Side-chain substitutions in a minibinder against a transposase

The target is a transposase with the sequence: MTLSVLKKDVQKKQILDEFLQHCEKKQIEAIQKNDPLLLCTWIKEARLARRELIALYREKEKHNNQLEQERKSILGIVEHLRSRGINASVVERAHCNTLSGSVS

The starting minibinder has the sequence: QARKLKAKLAPEYRKASKKERKEFIRDLKIFALILILLKEPSYESVIETLKEIIAYLEKLAKEIDGDGEEEEISLESLLSQ

Modelled complex:
């Protein structure tokens, strides 16, 4: 399962994913070697990295919620203009491109 | 066997706050869950060692804090999510 992040955060997500894989390897190593310091260290590092990664997903979710509220607002305007016989489809497309962050 | 690891972890665990002890157990359960979900047979002994450590530290937490009424997240309930 893959969650998405904001476009500006893609590199940070990649770095965090790679770091979490490293943390897993170090935690396994700690158990196999009976090394409590190594275990405690990498347990904490993994916790911090997971919190950072969750924060990135929450920023994407917050952005999506904002887009939905703005989209509903724009759709109201578009429907009003259409009831007056005005072609508003260009406004809707431009708004979506502006808010989505990345189009095609 | 996890005997060395338990002996070394116990002093630091006892010195930690109740919040830090709960976080550490939660982190160990998440680690165990990840390994279980990866379904690699080579991790089975690590998983069993983790289960032993988790059970030991939970017993130690009861010794330090007394019988808490707060239900802790079990590894089995995490697997059912």
């Amino acid at each position: 399962m893959t969650l998405s992040v904001l476009k500006k955060d893609v590199q940070k997500k990649q770095i965090l994913d790679e770091f979490l894989q490293h943390c897993e390897k170090k935690q396994i190593e700690a158990i196999q070697k009976n090394d409590p310091l190594l275990l405690c260290t990498w347990i904490k590092e993994a916790r911090l990295a997971r919190r950072e990664l969750i924060a990135l997903y929450r920023e994407k979710e917050k952005h999506n919620n904002q887009l939905e509220q703005e989209r509903k607002s724009i759709l109201g305007i578009v429907e009003h203009l259409r009831s007056r016989g005005i072609n508003a489809s260009v406004v809707e497309r431009a708004h979506c491109n502006t808010l989505s962050g990345s189009v095609s | 066997q996890a005997r060395k690891l338990k002996a070394k972890l116990a002093p630091e665990y006892r010195k930690a706050s109740k919040k830090e002890r709960k976080e550490f157990i939660r982190d160990l359960k998440i680690f165990a869950l990840i390994l279980i979900l990866l379904k690699e047979p080579s991790y089975e002994s690590v998983i069993e060692t983790l289960k032993e450590i988790i059970a030991y530290l939970e017993k130690l937490a009861k010794e330090i804090d007394g019988d808490g009424e707060e239900e802790e997240i079990s590894l089995e309930s995490l697997l059912s999510q």

All structures here are computer models, and the effects on binding are estimates that no experiment has tested.

1. The first mutant changes isoleucine 34 to serine in the binder's second helix, where the isoleucine only grazes target Glu24. The predicted interaction gains strength over the starting design, and this mutant becomes the incumbent, the best design so far and the base for further substitutions. Ser34 hydrogen-bonds to Glu24, while binder Phe31 picks up target Ile31 and binder Leu35 settles against Glu24. A hydroxyl probably suits the nearby carboxylate better than a hydrocarbon does.

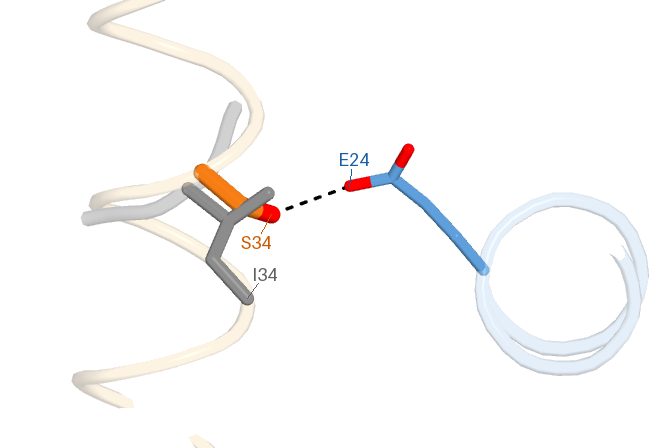
Isoleucine 34 to serine beside target Glu24, with the old side chain in gray, the new one in orange and target residues in blue. Here and below, any dashes link polar atoms that lie close in one sampled model; the discussion ignores those that don't recur across predictions.

2. This mutant combines leucine 5 to valine in the first helix with phenylalanine 24 to isoleucine in the second. Leu5 rests on target Ile31, Asn34 and Pro36, and Phe24 on target Cys40 and Ile43. The variant is predicted to be a weaker binder than the incumbent and is dropped. Val5 keeps only Asn34, and Ile24 merely brushes target Ile43 and Arg47. Both smaller side chains seem to fall short of the surface, though their effects cannot be separated.

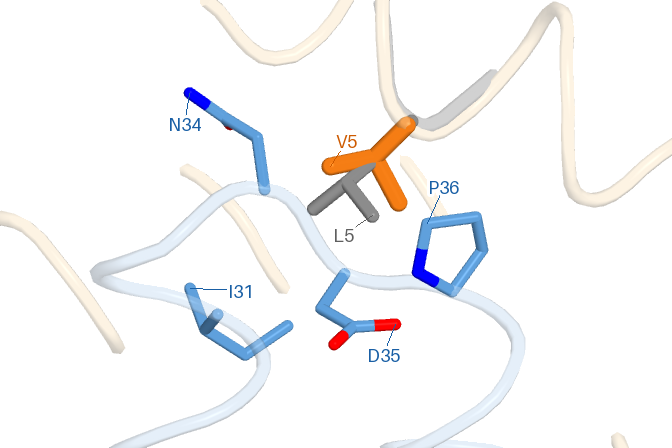
Leucine 5 to valine, with target Ile31, Asn34, Asp35 and Pro36.

3. Leucine 50 to methionine alters a third-helix residue that leans on target Ile31. The substitution undermines the modeled interaction, so the leucine stays. Met50 still meets Ile31, and the contacts do not explain the loss. One possibility is that leucine's shape simply fits this spot better.

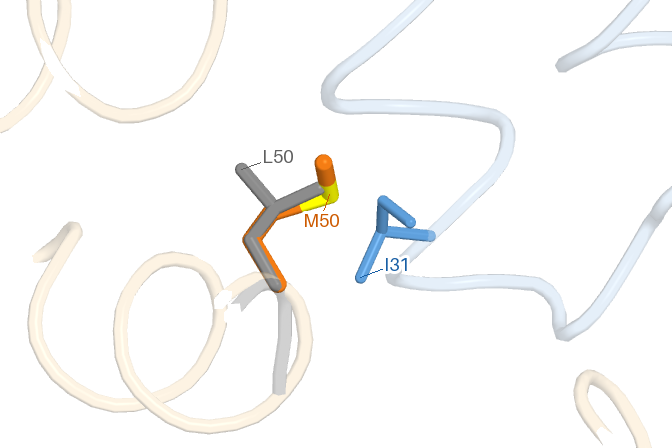
Leucine 50 to methionine, with target Ile31.

4. Further along the third helix, isoleucine 53 to leucine replaces a residue that scarcely reaches target Ile31. Predicted association is on par with the incumbent, which is retained. Leu53 makes a similarly faint contact with target Leu39, and binder Lys4 gains contact with target Asn34. Exchanging isomers at the margin of the interface apparently matters little.

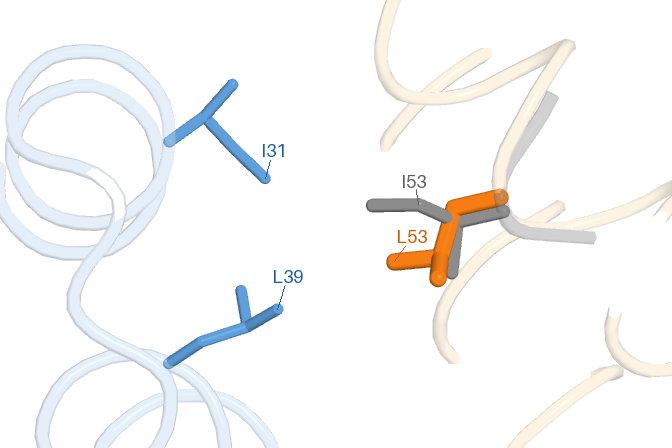
Isoleucine 53 to leucine, with target Ile31 and Leu39.

5. Phenylalanine 24 to leucine comes together with threonine 49 to tyrosine. Phe24 covers target Cys40 and Ile43, while Thr49, in the third helix, touches target Ile31. The computed interaction loses a great deal of strength against the incumbent, and neither substitution is kept. No reliable bound arrangement emerges, so there are no new contacts to read. Losing the ring at 24, crowding at 49, or both could be responsible.

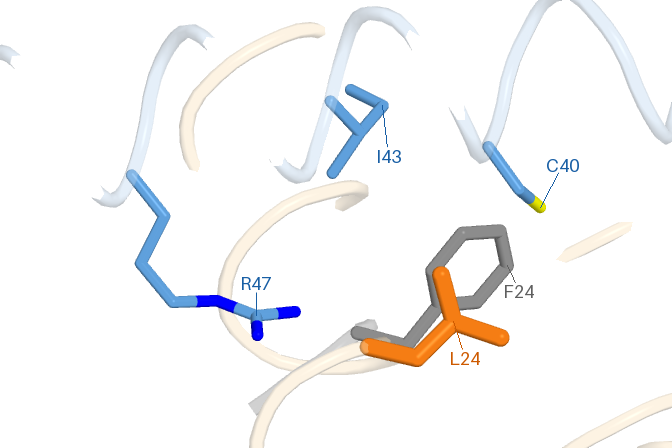
Phenylalanine 24 to leucine, with target Cys40, Ile43 and Arg47.

6. Valine 46 to methionine lengthens a third-helix side chain that sits against target Ile31. This variant is expected to bind more weakly than the incumbent and is set aside. Met46 reaches target Ile28, Ile31 and Gln32, but binder Leu28, Leu35 and Thr49 lose their respective contacts with target Ile43, Glu24 and Ile31. The longer chain may prop the surfaces apart, gaining contacts at its neighbors' expense.

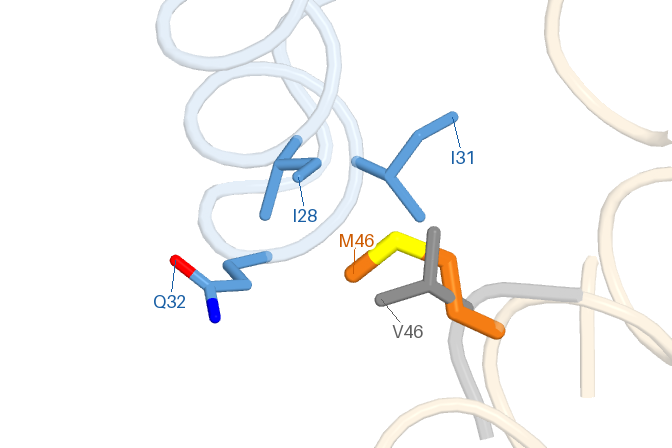
Valine 46 to methionine, with target Ile28, Ile31 and Gln32.

7. Next, phenylalanine 31 to leucine is paired with valine 46 to serine. Phe31, in the second helix, spans target Gln27, Ile28 and Ile31, and Val46 also meets that Ile31. The substitutions severely undermine the predicted interaction and are discarded. The binder cannot be placed on the target with confidence. Both changes take nonpolar surface away from the same hydrophobic patch, a plausible cause that cannot be pinned on either alone.

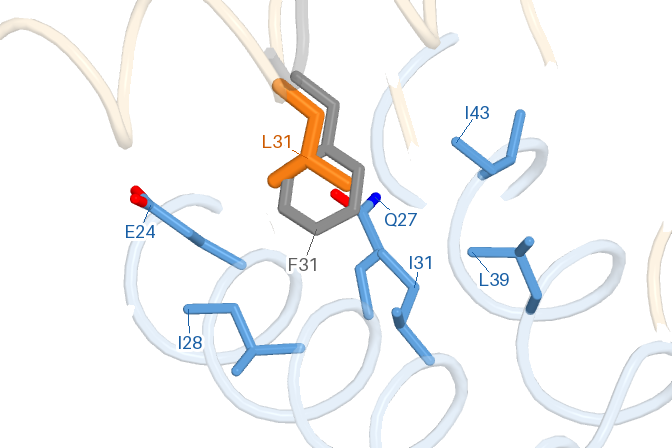
Phenylalanine 31 to leucine, with target residues including Gln27, Ile28 and Ile31.

8. This mutant carries isoleucine 30 to aspartate and valine 46 to histidine. In the second helix, Ile30 lies against target Arg50, while Val46 contacts target Ile31. Modeled association is strongly disfavored relative to the incumbent, which stands. The complex is too uncertain to show whether Asp30 pairs with the arginine. Polar groups are costly to strip of water, and either newcomer might pay that price where a hydrophobic residue used to sit.

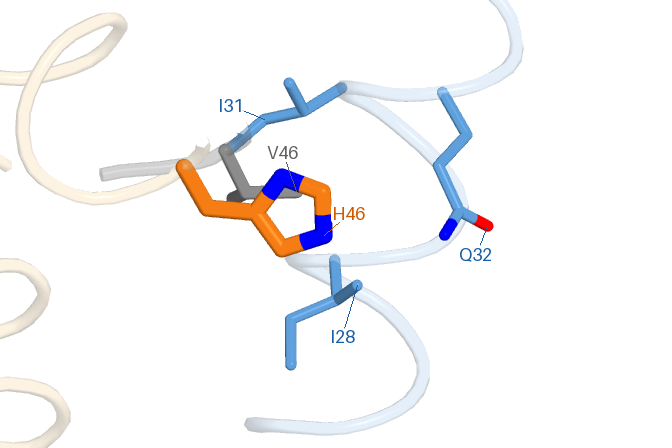
Valine 46 to histidine, with target Ile28, Ile31 and Gln32.

9. Leucine 38 to lysine changes a second-helix residue in glancing contact with target Glu24. The predicted interaction gains strength, making this mutant the new incumbent. Lys38 forms a salt bridge with Glu24, one helical turn from binder Ser34. As at position 34, the likely benefit is that an acidic side chain receives a complementary partner in place of a hydrocarbon that hardly engages it.

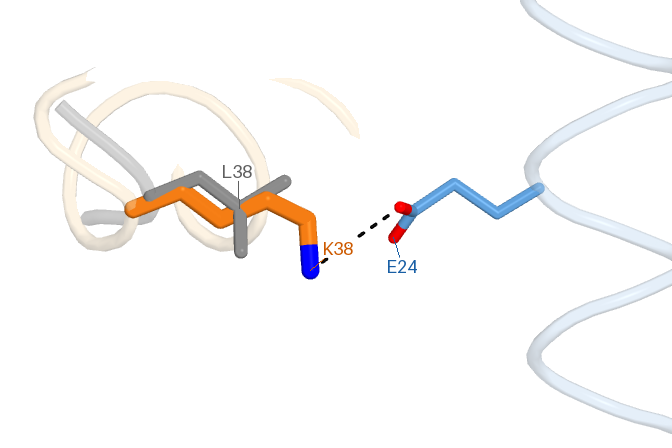
Leucine 38 to lysine, with target Glu24.

10. Glutamine 1 to lysine alters the loop at the binder's N terminus, where Gln1 just skims target Asn34. The variant is predicted to be an equally effective binder, so the incumbent stays. Lys1 touches Asn34 just as lightly, and its charge presumably has little to gain from a neutral amide.

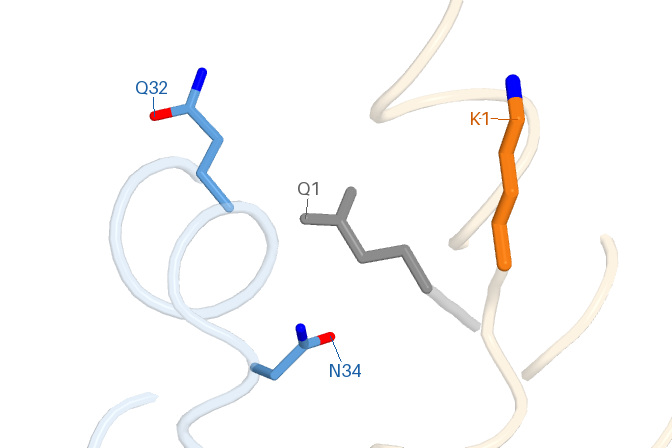
Glutamine 1 to lysine, with target Gln32 and Asn34.

11. Threonine 49 to methionine replaces one of the third-helix residues resting on target Ile31. The modeled interaction is essentially undisturbed, and the substitution is not carried forward. Met49 rests on the same isoleucine, which suggests that the position accepts a longer, flexible chain without profiting from it.

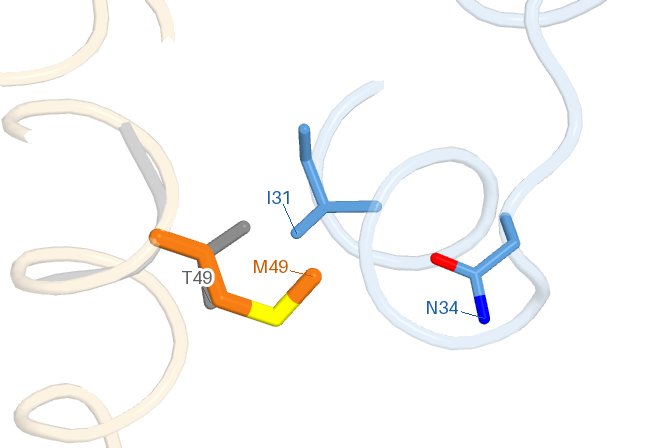
Threonine 49 to methionine, with target Ile31 and Asn34.

12. Isoleucine 53 to tryptophan puts a large ring where the isoleucine only brushes target Ile31. Predicted association is disfavored relative to the incumbent, so Ile53 remains. Trp53 contacts target Ile31, Asn34, Pro36 and Leu39, but the first helix changes partners. Binder Leu5 loses Ile31 and Asn34, binder Lys8 trades Pro36 for target Leu37, and binder Lys4 and Leu9 pick up target Pro36 and Cys40, respectively. The ring seems to compete for surface that Leu5 already occupies.

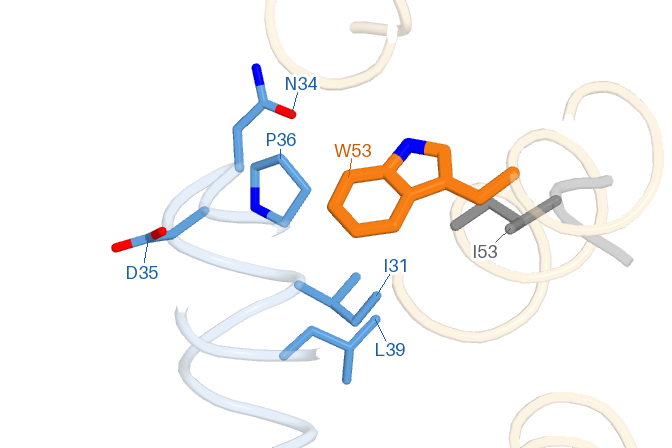
Isoleucine 53 to tryptophan, with target Ile31, Asn34, Asp35, Pro36 and Leu39.

13. Lysine 8 to tyrosine comes with leucine 37 to lysine. In the first helix, Lys8 lies against target Pro36, while binder Leu37, in the second, has no lasting contact with the target. The computed interaction gains strength, and both substitutions enter the incumbent. Tyr8 keeps the contact with Pro36 and Lys37 finds no steady partner, while binder Leu5 loses target Ile31 and binder Leu9 loses Pro36. Aromatic rings often sit well against proline, and lysine may suit an exposed site, but the contacts do not settle which substitution helps.

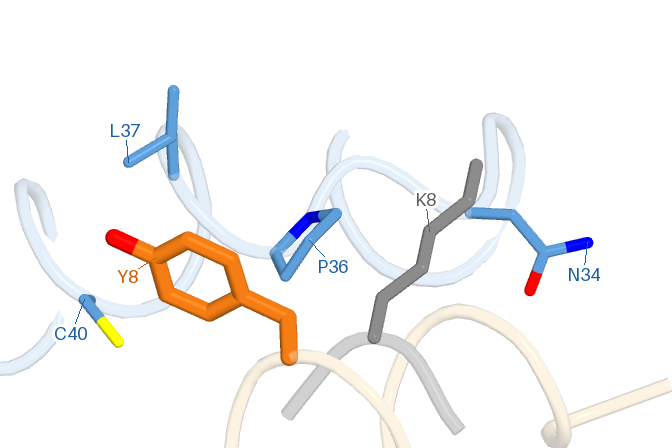
Lysine 8 to tyrosine, with target Asn34, Pro36, Leu37 and Cys40.

14. Arginine 3 to glutamate reverses the charge of a first-helix residue with no persistent target contact. The variant is expected to bind about as well as the incumbent and is not adopted. Glu3 is likewise unengaged, probably too far from the target for its charge to matter.

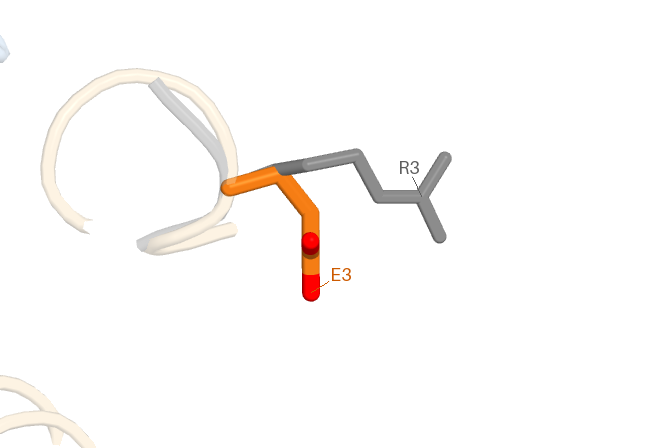
Arginine 3 to glutamate, with no target residue close enough to be drawn.

15. Phenylalanine 24 to tyrosine adds a hydroxyl to the ring lying on target Cys40 and Ile43. The substitution undermines the predicted interaction, and Phe24 is kept. Tyr24 holds on to Ile43 but loses Cys40. This nonpolar spot appears to match the size and character of an unmodified phenyl ring, consistent with the earlier paired mutants that put isoleucine or leucine here.

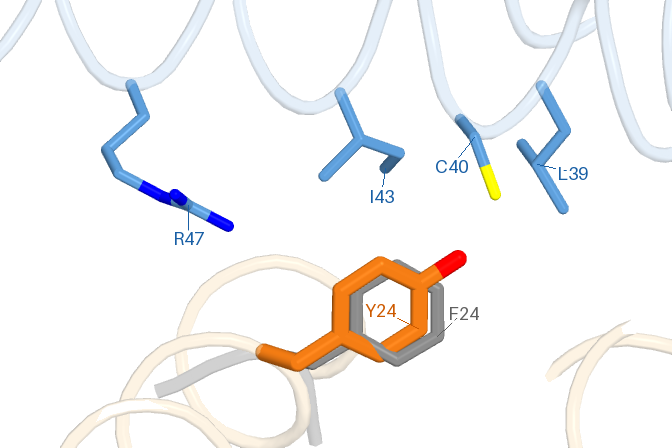
Phenylalanine 24 to tyrosine, with target Leu39, Cys40, Ile43 and Arg47.

16. This mutant joins leucine 5 to tyrosine with leucine 50 to phenylalanine. Leu5 now contacts target Asn34, Asp35 and Pro36, and Leu50 contacts target Ile31. Modeled association is strongly disfavored relative to the incumbent, so both leucines stay. Tyr5 hydrogen-bonds to the backbone of target Ala30 and Asp35 and touches target Ile31, Asn34, Pro36 and Leu39, while Phe50 meets Ile31 and Leu39. Binder Lys4 and Tyr8 also gain contacts, though binder Glu23 no longer lies against target Arg47. These mostly added contacts do not explain so large a loss; perhaps two rings crowding one patch strain the binder's helices.

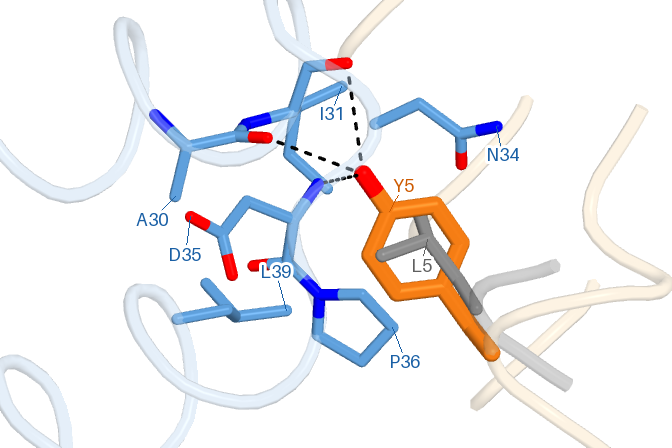
Leucine 5 to tyrosine, with target Ala30, Ile31, Asn34, Asp35, Pro36 and Leu39.

The best design overall is mutant 13, which carries lysine 8 to tyrosine, isoleucine 34 to serine, leucine 37 to lysine and leucine 38 to lysine. It is predicted to bind far better than the starting design, with a confidently modeled interface. Its sequence is: QARKLKAYLAPEYRKASKKERKEFIRDLKIFALSLIKKKEPSYESVIETLKEIIAYLEKLAKEIDGDGEEEEISLESLLSQ

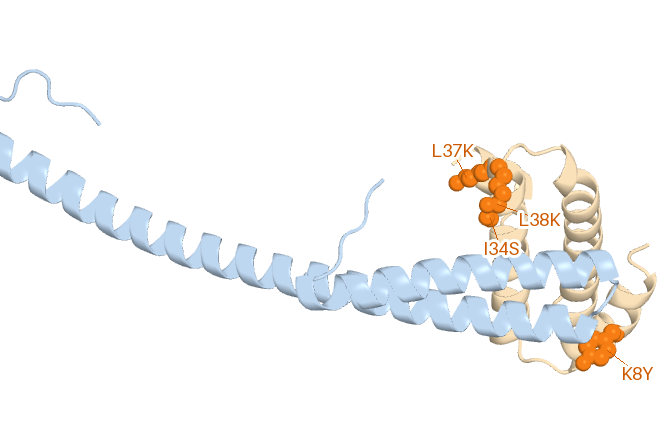
The whole final complex, with the target in pale blue, the binder in pale orange and the side chains that differ from the start as orange spheres.

Against this target, the predictions favor a closely fitted hydrophobic center flanked by polar partners. On the binder's second helix, Phe24 covers target Cys40 and Ile43, Leu28 shares Ile43, and Phe31 and Leu35 meet target Ile28. On the third, Tyr43 also meets Ile28, while the modestly sized Val46, Thr49 and Leu50 surround target Ile31. On the first, Leu5 and Tyr8 lie against target Pro36, although the tyrosine's benefit is seen only together with binder Lys37.

The clearest predicted gains come at target Glu24, which favors a small hydrogen-bond donor at binder position 34 and a positive charge at 38. Binder Glu23 and Asp27 supply the opposite charge for target Arg47, Arg50 and Arg51, though no mutant probes those two acids.

The predictions argue against replacing Phe24, enlarging positions 46, 50 or 53, and making paired substitutions that shrink or add polarity to the hydrophobic contacts. Charge changes at positions 1 and 3 make little difference. Above all, the models favor giving an underused polar group on the target a partner over adding bulk that disturbs the existing packing.